# Side-chain changes in a minibinder against a mycobacterial protein

Target sequence: MNACEPDAVIELSEQQIIAGVADRLTRKYPSFAAETVTAVVREAYARFEGRPVREYVPLLVERFAAQELELLASTATRTTLDQAIAV

Starting binder sequence: SRIKRTLLRLYDLLELAQMWLDDNPDASSEIVNSFADAKRYFREIAEAYRKKTKSDAELEKAQKELYQMIKKIFAMIAAQ

The target is a protein-tyrosine-phosphatase-like N-terminal domain-containing protein from Mycobacteriaceae, and the sequence may cover just one domain. The binder is a helical miniprotein of 80 residues. All structures here are computed models of the pair, and all outcomes are predictions drawn from them, not measurements.

The site on the target combines helical residues (R47, F48, Y56, L59, L60, R63, F64 and Q67) with loop residues (R51, P52, V53 and E55). It therefore offers both hydrophobic surface and charged or polar partners.

In helix 1 of the starting binder, R9 rests against target V53, and L13 against target V53 and Y56. Binder D12 forms a salt bridge with target R51 and a hydrogen bond to the backbone of V53. Further along, binder L16, M19 and W20 together cover target F48, L60 and F64, while binder D23 pairs with target R47 and binder N24, in the following loop, hydrogen-bonds to target Q67. From the binder's helix 3, Y67 hydrogen-bonds to target E55, F74 lies against target Y56 and L60, and A78 meets target L59.

Each design is made from, and compared with, the best one so far, called the incumbent. At first that is the starting binder.

1. D12→T sends computed binding sharply down. In helix 1, the aspartate pairs with target R51, lies against P52 and V53, and hydrogen-bonds to the V53 backbone. Threonine keeps only the packing with V53, probably because it is uncharged and reaches less far. A new salt bridge between binder R9 and target E55 does not make up the difference, and the change is dropped.

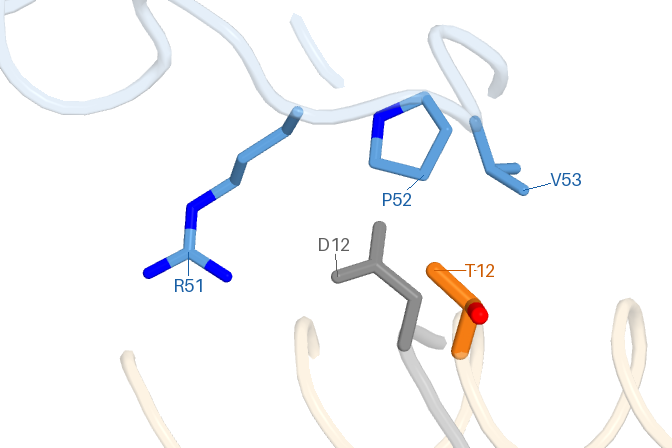
Binder D12→T beside target R51, P52 and V53, with the old side chain in gray, the new one in orange and target residues in blue. Only one of the repeated predictions is pictured each time, with dashes for its possible hydrogen bonds; the description keeps to bonds found in a majority of the models.

2. With T53→S, computed binding stays about the same. This is the binder's own residue 53, in a loop, and neither threonine nor serine makes a lasting contact with the target. Removing a methyl group away from the interface appears to matter little. The incumbent keeps T53.

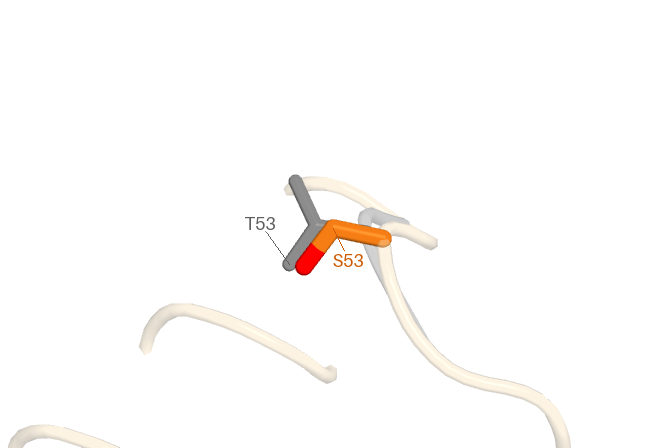
Binder T53→S, with no target residue near enough to be drawn.

3. L13→W brings a large fall in computed binding. The leucine in helix 1 sits against target V53 and Y56, whereas the tryptophan design cannot be placed reliably on the target, so its contacts are unknown. A reasonable inference is that the bulky indole ring needs more room than this spot offers. The starting binder remains the incumbent.

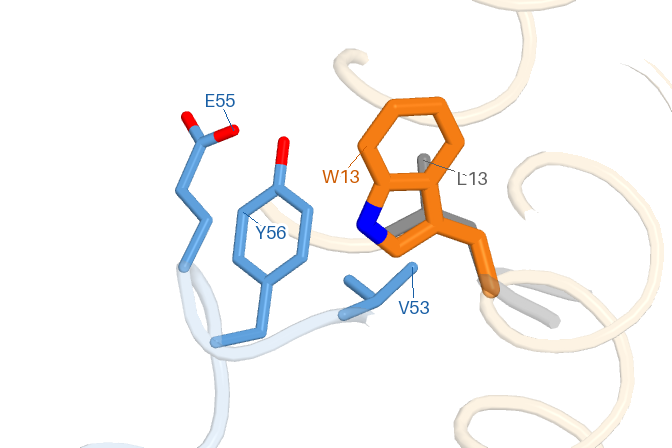
Binder L13→W with target V53, E55 and Y56.

4. After F74→L, computed binding goes down steeply. The phenylalanine projects from helix 3 onto target Y56 and L60, and with leucine there is no dependable model of the complex. Both side chains are hydrophobic, which suggests that the reach or flat face of the ring is what counts. F74 is retained.

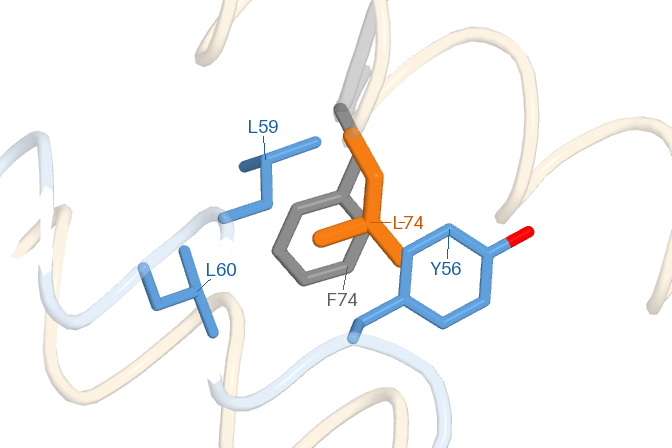
Binder F74→L with target Y56, L59 and L60.

5. M19→I lowers computed binding. Methionine in helix 1 contacts target F48, while isoleucine contacts target F64 instead. The flexible, unbranched methionine may reach F48 in a way that the shorter, β-branched isoleucine cannot, and exchanging one aromatic partner for another seems an uneven trade. The change is set aside.

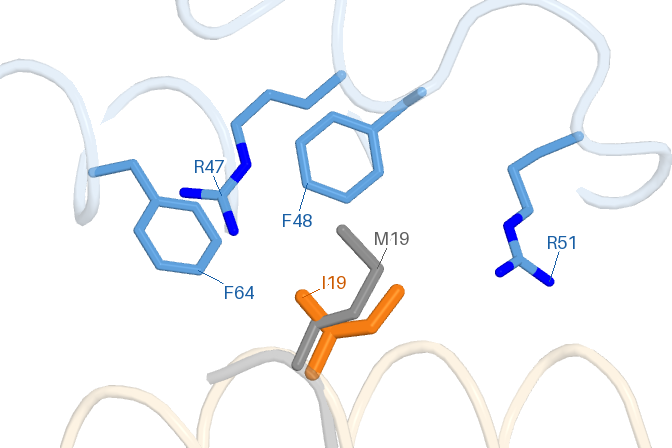
Binder M19→I among target R47, F48, R51 and F64.

6. Computed binding goes far down with K71→W. The lysine in helix 3 only grazes target Y56, and the tryptophan design has no well-defined placement on the target. Losing so faint a contact hardly explains the result. The large double ring may be hard to accommodate in this design, though no contact shows that. The incumbent stands.

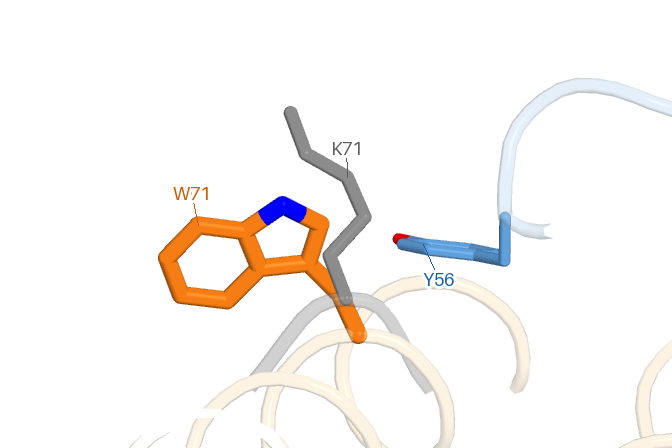
Binder K71→W next to target Y56.

7. D23→E raises computed binding. At the end of helix 1, both aspartate and glutamate form a salt bridge with target R47 and lean on target F64, so the contacts alone do not explain the gain. Glutamate's extra methylene might let the same charge meet the arginine with less strain. This design becomes the incumbent, and E23 is carried forward.

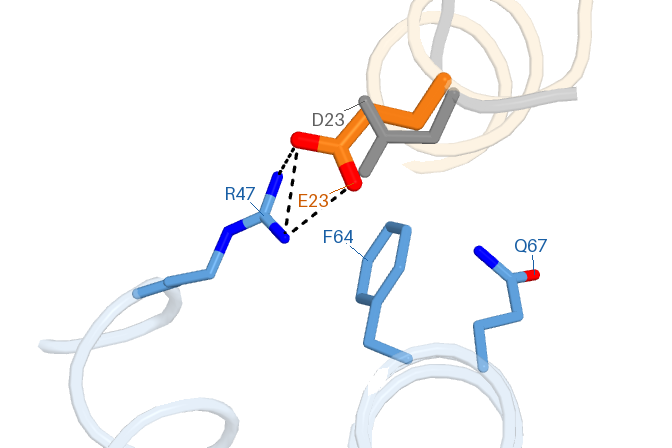
Binder D23→E with target R47, F64 and Q67.

8. With L13→S, computed binding goes up. Leucine is in full contact with target V53 and Y56, and serine only brushes them, but contacts appear elsewhere. Binder R9 hydrogen-bonds to the backbone of target P52, binder L16 reaches target V53, and binder Y67 settles against target E55. A smaller residue at 13 may let the surrounding surfaces fit more closely, so that giving up a local contact helps the interface as a whole. The new incumbent carries D23→E + L13→S.

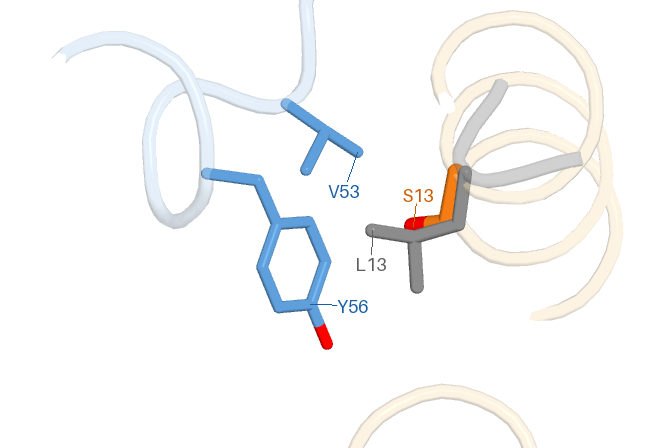
Binder L13→S beside target V53 and Y56.

9. K71→Y leaves computed binding essentially level. Lysine and tyrosine alike make only glancing contact with target E55 and Y56, so the ring adds no real packing. Tyrosine is tolerated where tryptophan is not, but the two are tested in different incumbents, and the contrast cannot be assigned to ring size alone. K71 stays.

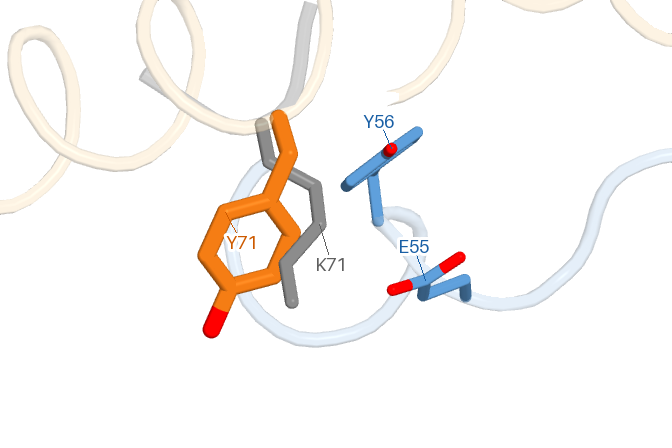
Binder K71→Y near target E55 and Y56.

10. Computed binding hardly moves with I70→V. In the incumbent, this helix 3 isoleucine lies against target Y56, and valine does the same with one carbon fewer. Either β-branched hydrophobic residue seems sufficient for that contact. The change is not carried forward.

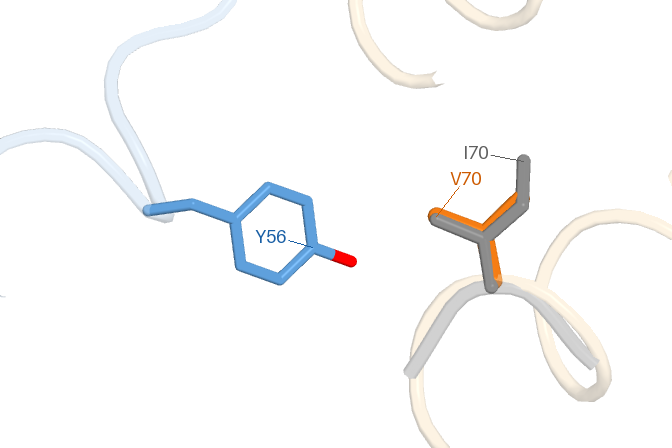
Binder I70→V with target Y56.

11. D12→E takes computed binding down. Glutamate preserves the salt bridge with target R51 and the packing against P52 and V53, but loses the hydrogen bond to the V53 backbone. An arginine side chain can move to follow a longer partner, whereas a backbone group has little such freedom. That may be why the lengthening favored at binder position 23 is costly here. The incumbent keeps D12.

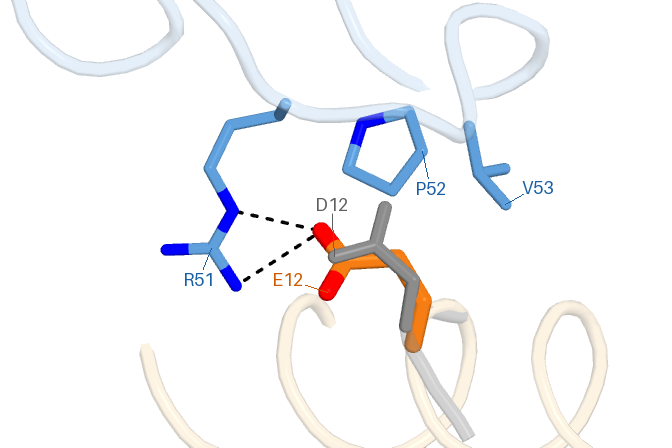
Binder D12→E with target R51, P52 and V53.

12. R9→M makes no appreciable difference to computed binding. The arginine in helix 1 hydrogen-bonds to the backbone of target P52 and rests on V53. Methionine gives up the hydrogen bond and lies against both residues. Either the added nonpolar contact offsets the loss, or the bond contributes little to begin with. R9 is retained.

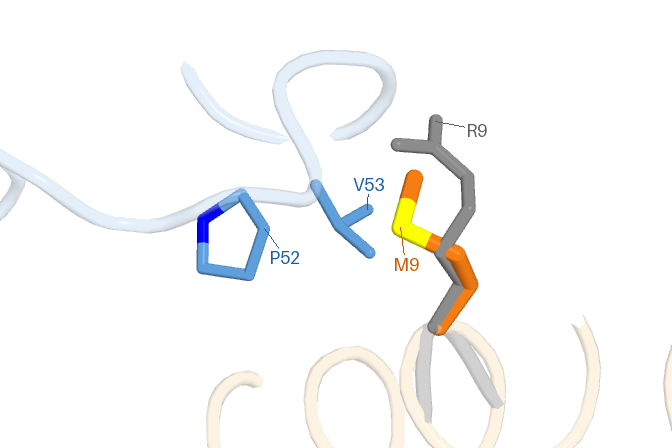
Binder R9→M beside target P52 and V53.

13. S13→D drives computed binding far down. Serine lightly touches target V53 and Y56, and the aspartate design yields no trustworthy arrangement of the complex. Aspartate is fairly small, so bulk is unlikely to be the whole cause. More plausibly, a charged group pays heavily for shedding water beside these largely nonpolar neighbors. S13 stays in place.

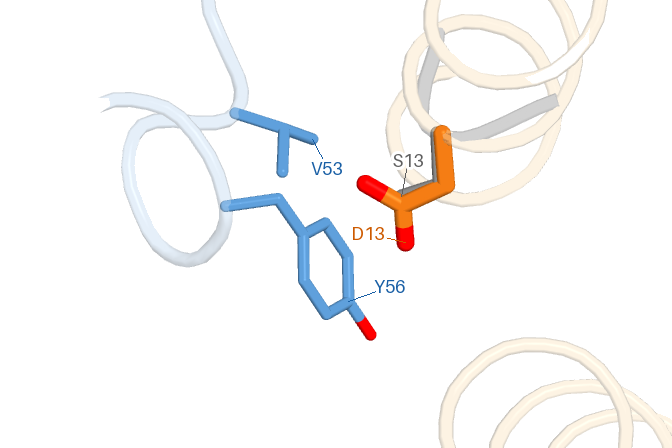
Binder S13→D laid onto the incumbent's pose, with target V53 and Y56.

14. With D12→G, computed binding goes down. The salt bridge to target R51, the packing on P52 and the hydrogen bond to the V53 backbone all vanish, leaving a faint touch on V53. Binder R9 also loses its hold on target P52 and V53, although binder S13 now sits against target Y56. The aspartate thus seems to help position its neighbors as well as making its own contacts. The change is rejected.

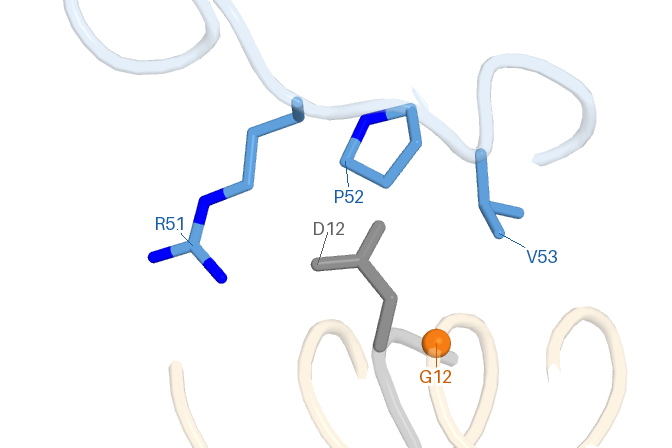
Binder D12→G near target R51, P52 and V53.

15. S13→F produces a steep drop in computed binding. Phenylalanine makes fuller contact with target V53 and Y56 than serine does. However, binder R9 loses its hydrogen bond to the target P52 backbone, binder Y67 its packing against target E55, and binder I70 its contact with target Y56. The ring probably acts as a wedge between the surfaces, a reading that also fits tryptophan's poor showing and serine's advantage over leucine. The incumbent is unchanged.

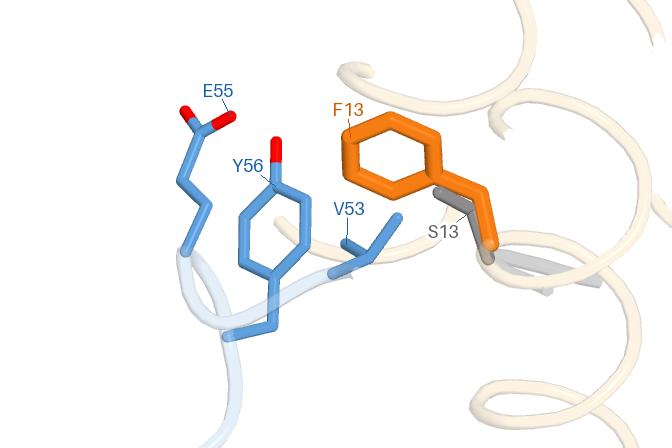
Binder S13→F with target V53, E55 and Y56.

16. Computed binding falls a long way with D12→M. Methionine still lies against target P52 and V53 but makes neither the R51 salt bridge nor the V53 backbone hydrogen bond, and binder R9 loses its bond to target P52. Nonpolar contact apparently cannot replace the aspartate's polar interactions. The contacts do not explain why glycine costs less than methionine or threonine. D12 remains.

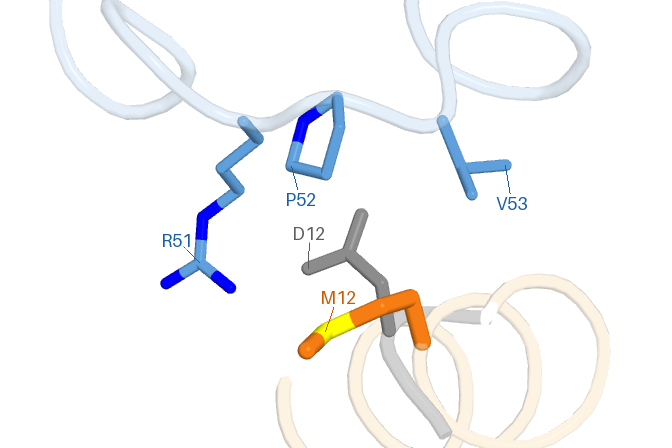
Binder D12→M beside target R51, P52 and V53.

17. After Y67→T, computed binding holds roughly steady. The tyrosine in helix 3 both hydrogen-bonds to target E55 and lies against it, while threonine has no persistent contact with the target. An interaction can be present in a model and still be worth little, perhaps here because water serves the glutamate just as well. The incumbent keeps Y67.

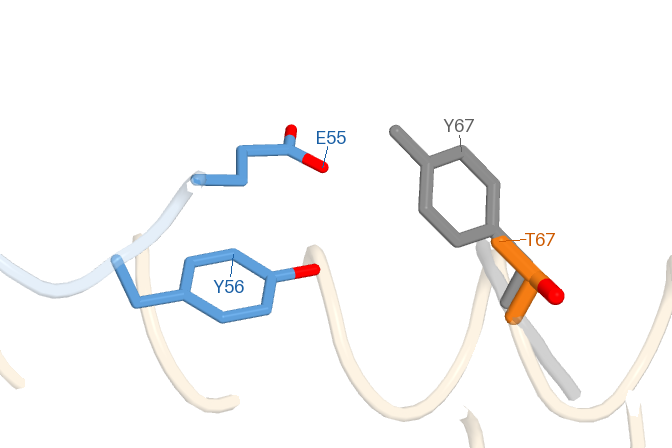
Binder Y67→T with target E55 and Y56.

18. F74→L, now made alongside S13 and E23, again sends computed binding sharply down. Phenylalanine spans target Y56, L59 and L60, whereas leucine reaches only Y56. The hydrogen bond from binder R9 to the target P52 backbone is also lost, as is the one between the backbone of binder A78 and target R63. Losses on both helices suggest that the ring helps seat the whole binder. The change is discarded.

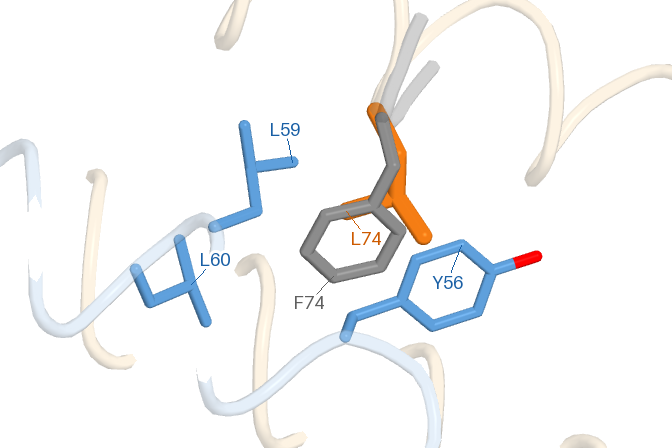
Binder F74→L in the design carrying S13 and E23, with target Y56, L59 and L60.

The best design overall is design 8, which carries L13→S + D23→E and whose computed binding is far above that of the starting binder.

Final binder sequence: SRIKRTLLRLYDSLELAQMWLDENPDASSEIVNSFADAKRYFREIAEAYRKKTKSDAELEKAQKELYQMIKKIFAMIAAQ

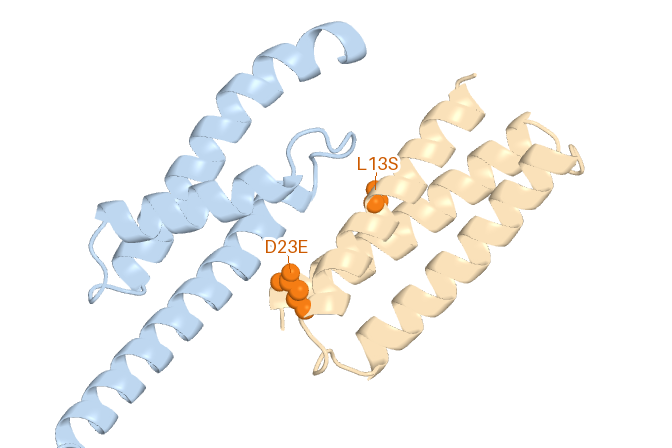
The whole final complex, with the target in pale blue, the binder in pale orange and the changed side chains, S13 and E23, as orange spheres.

Against this target, the predictions favor a binder anchored by aspartate at position 12 and phenylalanine at 74. The aspartate appears to have both the charge for target R51 and the length for the V53 backbone, and every replacement tried, even glutamate, lowers computed binding. The phenylalanine covers target Y56, L59 and L60 as leucine does not. At binder position 13, facing target V53 and Y56, the preference is for something small and uncharged, with serine the best of those tried.

Further along the binder's helix 1, the predictions prefer methionine to isoleucine at 19, against target F48, and glutamate to aspartate at 23, against target R47. Binder L16, W20 and A78 add hydrophobic contact in the final model, while E15 pairs with target R51 and N24 with target Q67, but none of these binder positions is varied, so their preferences are unknown. Binder positions 9, 67 and 70 each tolerate the one substitution tried, and 71 accepts tyrosine. The changes that the predictions advise against most are replacing D12, shrinking F74 to leucine, placing an aromatic ring or a negative charge at 13 and, at least in the starting binder, placing tryptophan at 71.